# Side-chain swaps in a minibinder against a lipocalin-like domain-containing protein

The target was a lipocalin-like domain-containing protein.

Target sequence: MKRIVLLGLACFVLFGCGEKKVTEEMLVGNWECTKTEQTAKWKNGTFQDFGEVISEKVLITYKKYDGMLMKGSGDDISKGNWITVSSTVAMQDVKNLGISESFRHYTSSKFEYISDKEYKYTKFIEIVFKGYSEEEQVDRNSRKKHEENCIKVEH

Starting minibinder: SERRFRVRIKDELGKELKVFDLSQEELKKMDPRLRDYDAEELAGYFLLVLFEAGYNVEVFVEEI

Backbone model:
Amino acid sequence: MKRIVLLGLACFVLFGCGEKKVTEEMLVGNWECTKTEQTAKWKNGTFQDFGEVISEKVLITYKKYDGMLMKGSGDDISKGNWITVSSTVAMQDVKNLGISESFRHYTSSKFEYISDKEYKYTKFIEIVFKGYSEEEQVDRNSRKKHEENCIKVEH
Amino acid sequence: SERRFRVRIKDELGKELKVFDLSQEELKKMDPRLRDYDAEELAGYFLLVLFEAGYNVEVFVEEI
Repeated sequence: MKRIVLLGLACFVLFGCGEKKVTEEMLVGNWECTKTEQTAKWKNGTFQDFGEVISEKVLITYKKYDGMLMKGSGDDISKGNWITVSSTVAMQDVKNLGISESFRHYTSSKFEYISDKEYKYTKFIEIVFKGYSEEEQVDRNSRKKHEENCIKVEH
Repeated sequence: SERRFRVRIKDELGKELKVFDLSQEELKKMDPRLRDYDAEELAGYFLLVLFEAGYNVEVFVEEI
């Protein structure tokens, strides 16, 4: 036990000084991802614990277009839902909080490097609308967590 | 008489990705709940819709 822990620490010191990050260059290509979603319901003035994990497999593609990294599916950028993700990759770990008289929200997103062929992307949203009845709050308020666990695939 | 809103969508770096205007009638057709939403409530609604569509953005709405 202690020898294994010391060996692991030594590996961290030797290799971990510049822990690798997910980069645009790494992402270009096709990824087989397990996409999961968890939802927390609003009840009695608060969010409950996250419910069951809903899971699906998806193919996610990253392409460079006009100097920006695009995320989507399928072959044709002009069709389907392609989004620009260069800022998301550049920021790596982002959190946003907004509070007003009408609602509050919190969002976060994070890339986690696992290997050159494997990454995890997590995003979270919480929205609470103000000035509504409990019954309306159940339907309007949202707390969700998305994860994408991705393994790179060949062309 | 008819309320109108300008929606601005920005990425995590503050870059403006899209700007569009919506009338109250267009909002009502999208979802009847939106008829009486103010600008801040509409920002929350669009933020959730875009999050569910896979975007990582911030949404700003102003009445014009």

All structures and binding outcomes described here were computed rather than measured.

## 1. D38S/L47F/F51Y/E52R

In the starting binder, D38 hydrogen-bonded to target S102, and E52 formed a salt bridge with target K144. Along binder helix 2, L47 and F51 covered target strand residues H105 and K123 to I125. Predicted binding was weaker with the four swaps, and the starting design remained the incumbent. The variant could not be placed reliably, leaving the cause unclear.

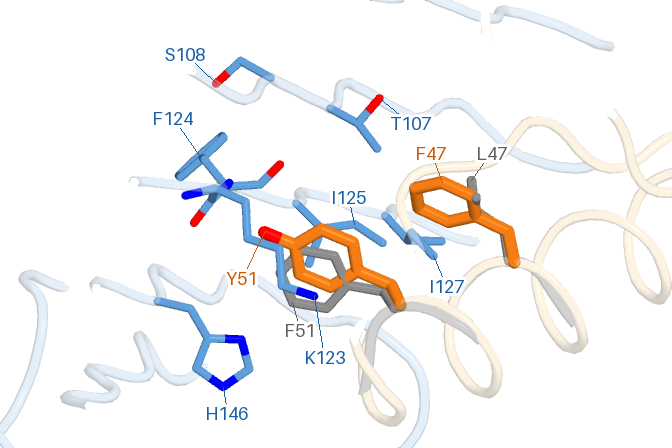
F51Y and L47F overlaid on the starting pose near target K123, F124 and I125, with old side chains gray, new ones orange and target residues blue. Only one of the repeated predictions is pictured each time, with dashes for its possible hydrogen bonds; the text counts only contacts that most of the models share.

## 2. F51W

Binder F51 lay against target K123, F124 and I125, with a backbone hydrogen bond to K123. Tryptophan brought a large predicted gain, and this variant became the incumbent. W51 kept those contacts and also reached target K144 and H146, suggesting that the larger ring covered surface phenylalanine had left open.

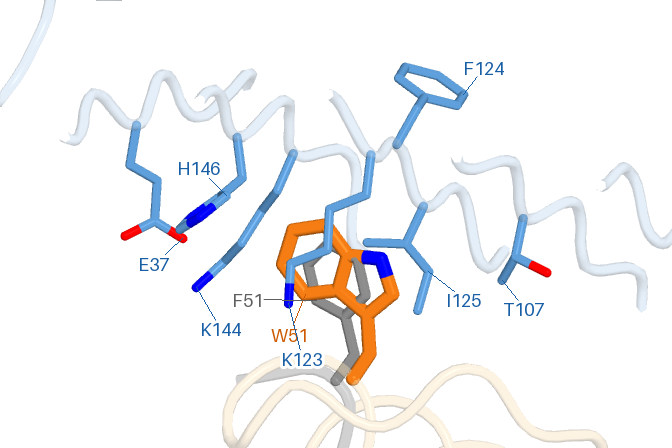
F51W among target K123, F124, I125, K144 and H146.

## 3. A53R

On binder helix 2, A53 only grazed target I83. The modelled interface improved, and the swap was kept. Arginine merely brushed target N81 and I83, so the contacts offered little explanation.

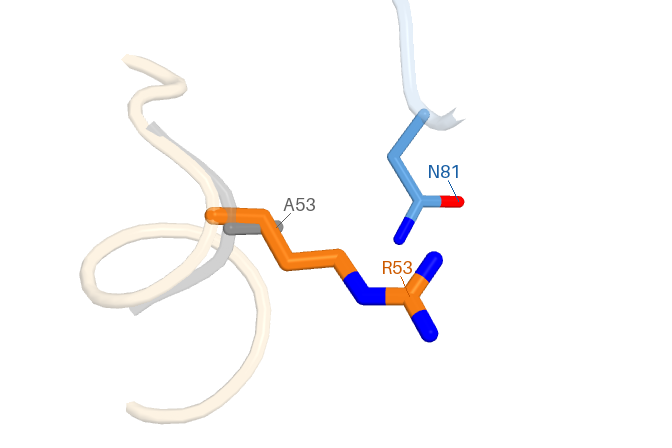
A53R beside target N81.

## 4. Y37W

Binder loop residue Y37 rested against target R140. The variant was a poorer predicted binder and was dropped. Tryptophan met the same arginine and found no new partner, so its extra bulk may have brought no return.

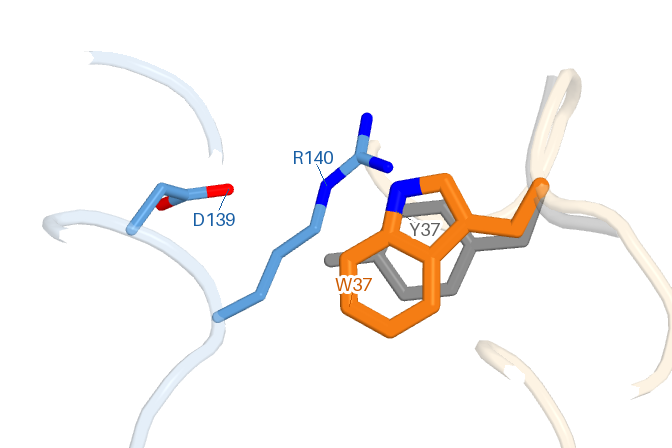
Y37W near target D139 and R140.

## 5. E12L/L48F/E52K/Y55F

Binder E12 hydrogen-bonded to target S87 and T88, while L48 touched target I125, S142 and K144. Binder E52 paired with that lysine, and Y55 leaned on target I83. Predicted binding was much weaker, so the incumbent stayed. No dependable pose emerged, though replacing a salt bridge with like charges may have contributed.

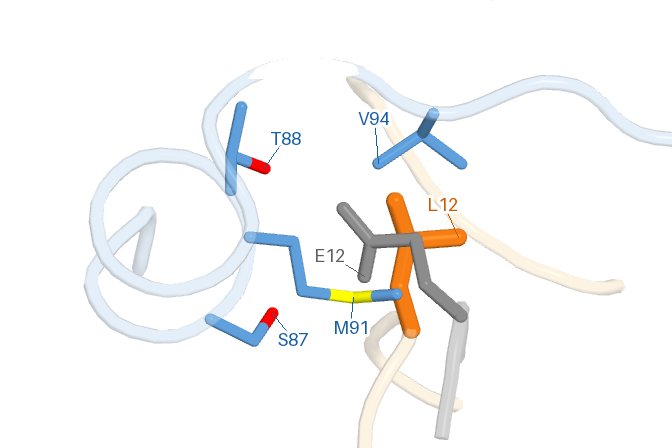
E12L near target S87, T88, M91 and V94.

## 6. R33K/E41D/G44A

Binder R33 and E41 formed salt bridges with target D139 and R140, respectively, while G44 skimmed target F103, I127 and F129. The modelled interface deteriorated, and the variant was set aside.

Binder A44 settled against both phenylalanines, but K33 had no stable partner. Binder D41 kept the salt bridge but lost glutamate's packing against target F129 and Y132. These losses may have outweighed the added methyl group.

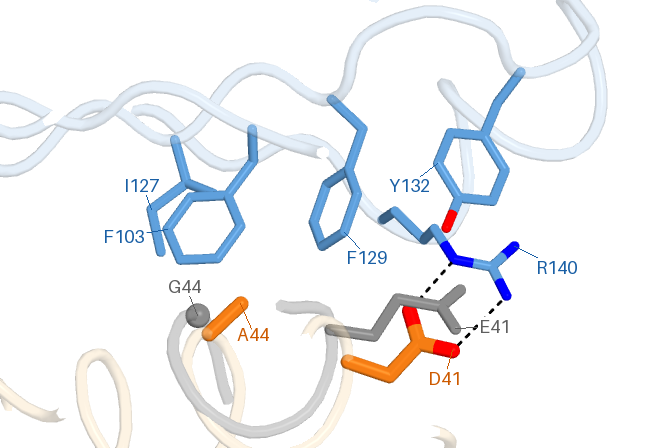
E41D and G44A with target F103, F129, Y132 and R140.

## 7. Y37W/D38K/E41D/G44A

Binder Y37 touched target R140, and D38 hydrogen-bonded to target Y132. Binder E41 contacted both of those and target F129, which G44 scarcely reached. This variant was a better predicted binder and became the incumbent.

W37 now spanned target F129 and R140, K38 hydrogen-bonded to target S102, and A44 met target F103 and F129. D41 held the salt bridge while hydrogen-bonding to target S102 and Y132. Three of these swaps had appeared in losing variants, suggesting that they depended on one another or on K38.

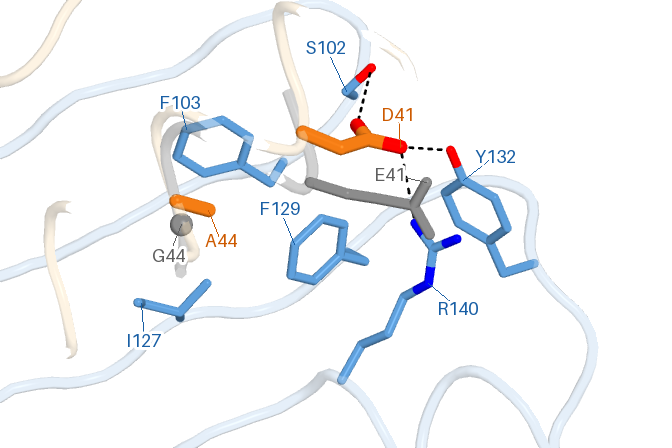
E41D and G44A with target S102, F103, F129, Y132 and R140.

## 8. L48M

Binder L48, on helix 2, sat against target I125 and S142. The swap produced a predicted loss, so leucine stayed. Methionine also reached target I127, but binder K38 lost its hydrogen bond to target S102. The more flexible chain may have been costlier to hold in place.

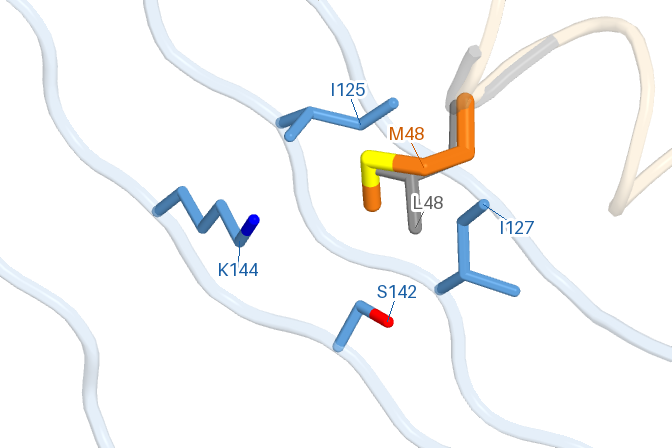
L48M beside target I125, I127 and S142.

## 9. D11E/R33T/E40Y

Binder D11 brushed target S87, R33 paired with target D139, and E40 hydrogen-bonded along the target's S100 to S102 loop. The modelled interface deteriorated sharply, and nothing was kept. E11 gained a hydrogen bond to target S87, but binder E12 lost its own. T33 gave up the salt bridge and Y40 merely rested on target S102, so lost polar contacts were the likely cost.

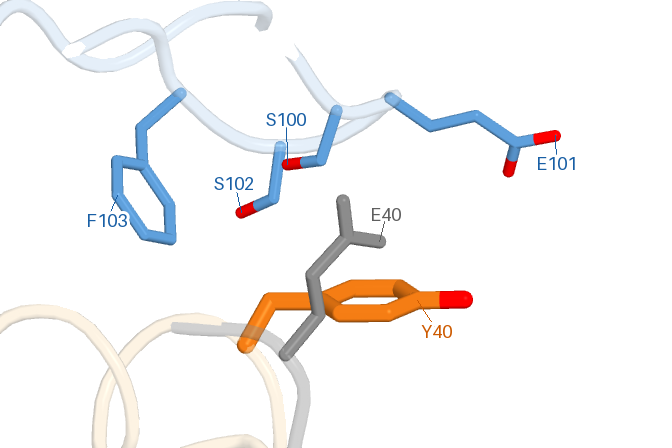
E40Y beside target S100, E101 and S102.

## 10. L13W/W37Q/N56I

In the binder's loops, L13 touched target M91, W37 covered target F129 and R140, and N56 hydrogen-bonded to target T88, S109 and Y121. Predicted binding was weaker, leaving the incumbent in place. W13 found no new partner, Q37 disengaged, and I56 lay on target S109 without hydrogen bonds. Either of the last two changes could account for the loss.

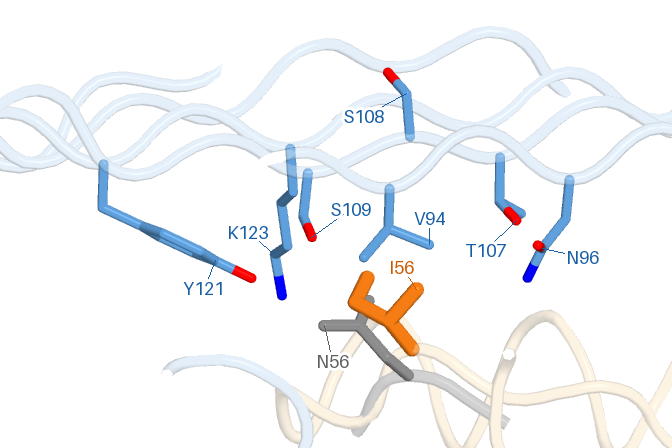
N56I near target S109 and Y121.

## 11. E40H/G54M/N56V

Binder E40 gripped the target's S100 to S102 loop, G54 grazed target I83 and K123, and N56 bonded to target T88, S109 and Y121. A large predicted loss ruled the variant out. M54 reached target Y121, K123 and H146, and V56 met target V94, but this packing apparently could not replace the hydrogen bonds of binder positions 40 and 56.

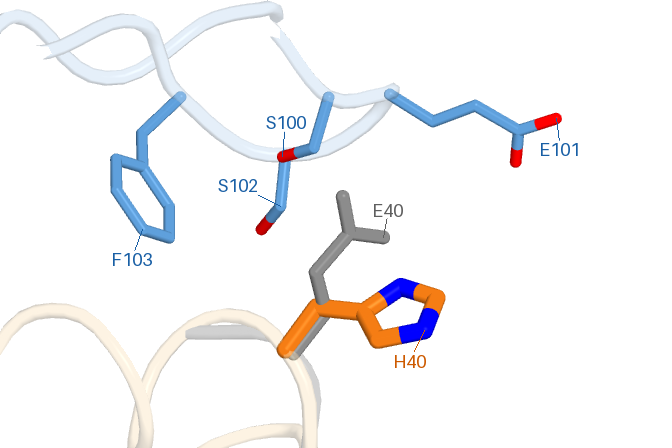
E40H beside target S100, S102 and F103.

## 12. E12L/R33K/A43S

Binder E12 hydrogen-bonded to target S87 and T88, R33 paired with target D139, and A43 lightly touched target F103. Predicted binding was stronger, and all three swaps were carried forward.

L12 lay against target M91 and N96, K33 kept the salt bridge this time, and S43 stayed marginal. Trading exposed hydrogen bonds for nonpolar packing at binder position 12 may have helped, although no variant isolated that swap.

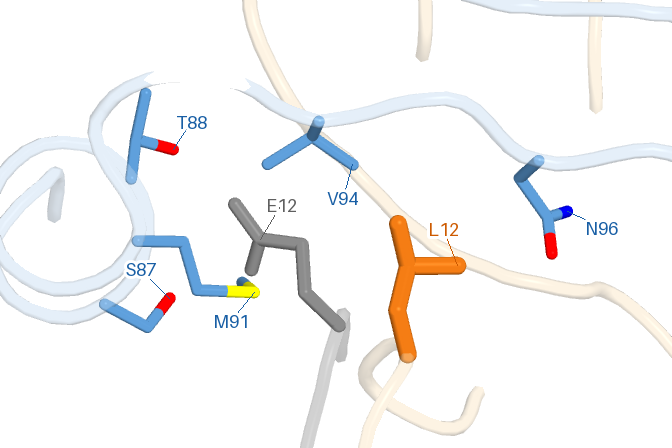
E12L among target S87, T88, M91 and N96.

## 13. W37A/E40R/W51F

Binder W37 covered target F129 and R140, E40 held the target's S100 to S102 loop, and W51 spanned the target strands bearing K123 and K144. The variant was a far poorer predicted binder and was discarded. A37 lost contact, R40 turned toward target K130 and Y132, and F51 fell short of target K144 and H146. Three anchors had probably weakened together.

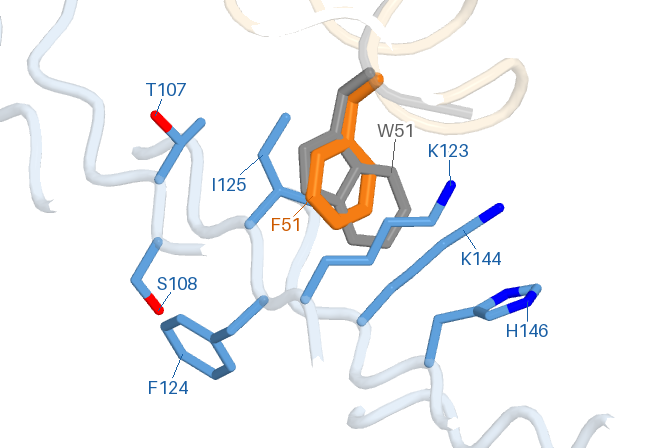
W51F among target K123, I125, K144 and H146.

## 14. L47I

On binder helix 2, L47 contacted target H105 and I125. Predicted binding was essentially unchanged, and the incumbent stayed. Isoleucine kept only the histidine contact, suggesting some tolerance for a differently branched aliphatic residue.

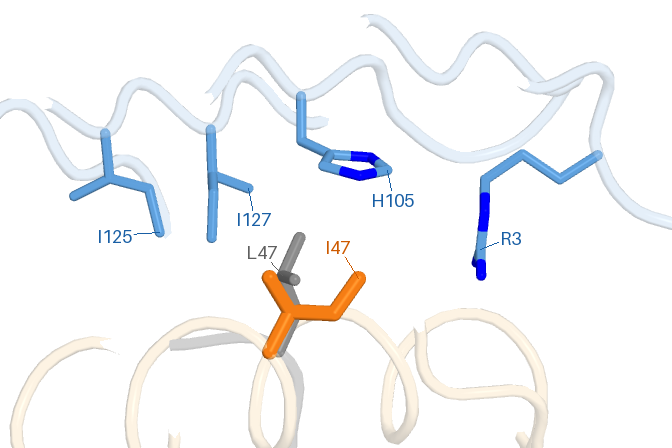
L47I near target H105, I125 and I127.

## 15. E40D/L48H/E52Q/E58Y

Binder E40 bonded to the target's S100 to S102 loop, and L48 touched target I125 and S142. Binder E52 paired with target K144, while E58 hydrogen-bonded to target N96 and H105. The modelled interface deteriorated greatly, and the swaps were dropped.

H48 gained a hydrogen bond to target S142, but Q52 lost the salt bridge, and D40 and Y58 made only glancing contact. Aspartate seemed too short to hold the loop despite having glutamate's charge.

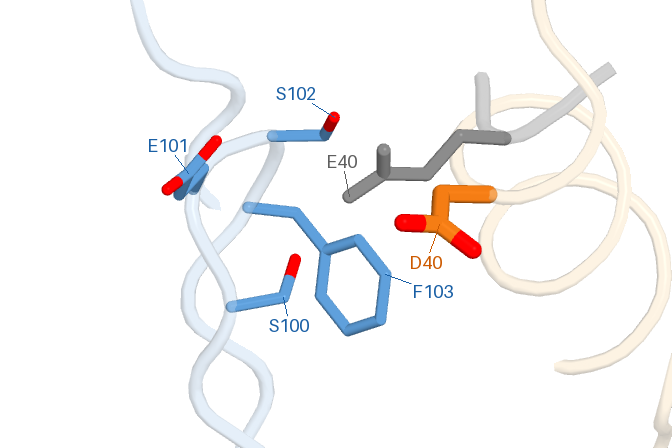
E40D beside target S100, S102 and F103.

## 16. L12F/A44I/E52I

Binder L12 met target M91 and N96, A44 met target F103 and F129, and E52 paired with target K144. The result was a predicted loss, so the incumbent held. F12 and I44 both touched more of the target, while I52 surrendered the salt bridge. That loss, or crowding by the larger residues, may have dominated.

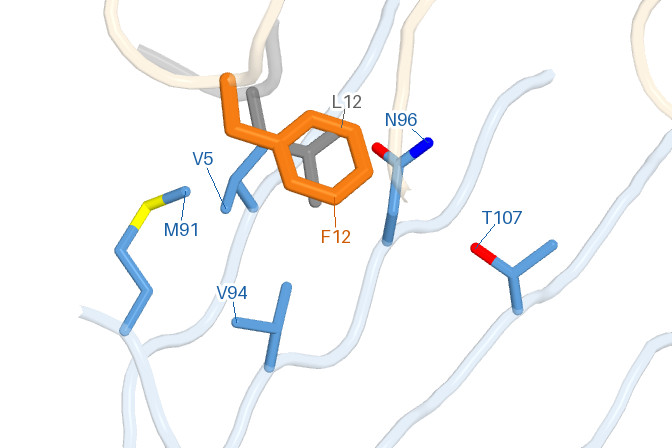
L12F among target V5, M91, V94 and N96.

## 17. W37Y

Binder W37 lay across target F129 and R140. Restoring tyrosine made predicted binding weaker, and tryptophan stayed. Y37 touched only the arginine. Tryptophan's advantage thus seemed to depend on reaching target F129, which it had not done in variant 4, before nearby binder residues changed.

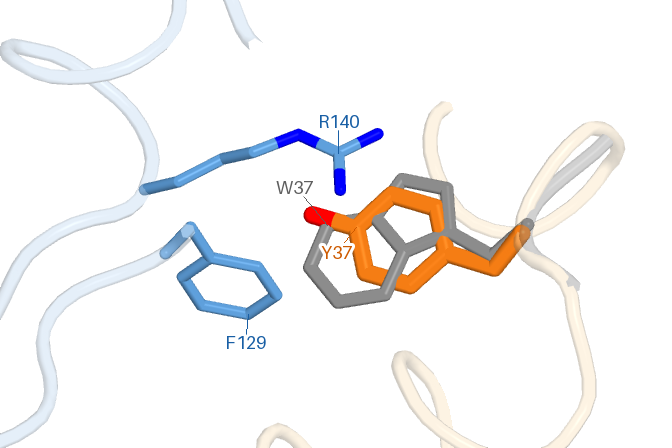
W37Y beside target F129 and R140.

## 18. K38S/D41S/E52K/E58D

Binder K38 and D41 hydrogen-bonded to target S102, and E58 to target N96 and H105. Binder D41 and E52 paired with target R140 and K144, respectively. This much poorer predicted binder was rejected. Both serines missed target S102, D58 held only target N96, and both salt bridges vanished. K52 also faced target K144, probably adding repulsion.

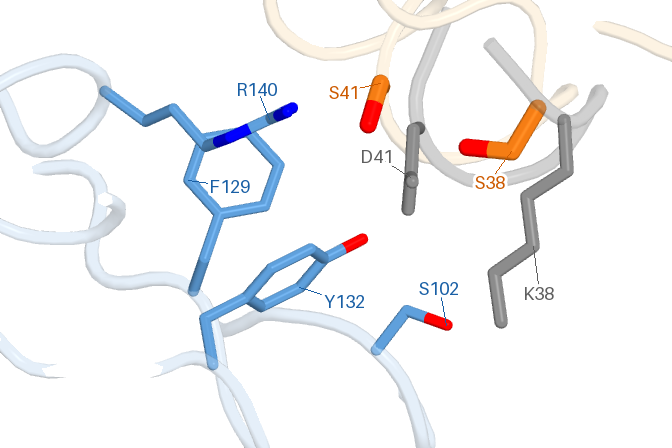
D41S and K38S near target S102, F129, Y132 and R140.

## 19. K33Y/W37Q/E40V/W51Q

Binder K33 paired with target D139, W37 covered target F129 and R140, E40 held the target's S100 to S102 loop, and W51 lay across the target strands. The predicted loss was large, and the incumbent stood. No reliable pose was found, plausibly because both aromatic anchors and several polar contacts were removed at once.

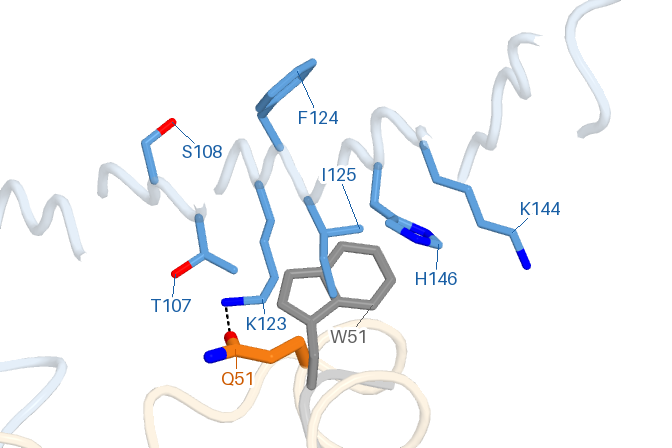
W51Q near target K123, I125, K144 and H146.

## What the predictions favor

Variant 12 was the best overall and a far better predicted binder than the start, carrying E12L/R33K/Y37W/D38K/E41D/A43S/G44A/F51W/A53R.

Final sequence: SERRFRVRIKDLLGKELKVFDLSQEELKKMDPKLRDWKAEDLSAYFLLVLWERGYNVEVFVEEI

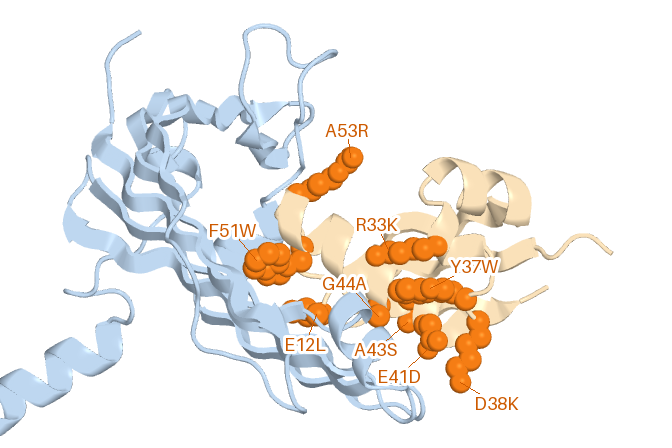
The final complex, with the target pale blue, the binder pale orange and side chains that differ from the start as orange spheres.

The predictions favored a nonpolar face of binder helix 2 against the target's strands, with tryptophan at 51 as the clearest single gain. Leucine suited 48, and leucine or isoleucine suited 47. Arginine at 53 helped for unclear reasons, while tryptophan at 37 helped only where it reached target F129. Binder L12, K38 and A44 were supported only in combinations.

Around this core, the favored binder had a positive residue at 33 for target D139, and acids at 41 and 52 for target R140 and K144. Binder E40, N56 and E58 supplied hydrogen bonds. Every variant replacing binder E40 or E52 fared worse, although each carried other swaps. The predictions argued against shrinking the final tryptophans, putting a positive charge at 52, or giving up these polar contacts for bulk.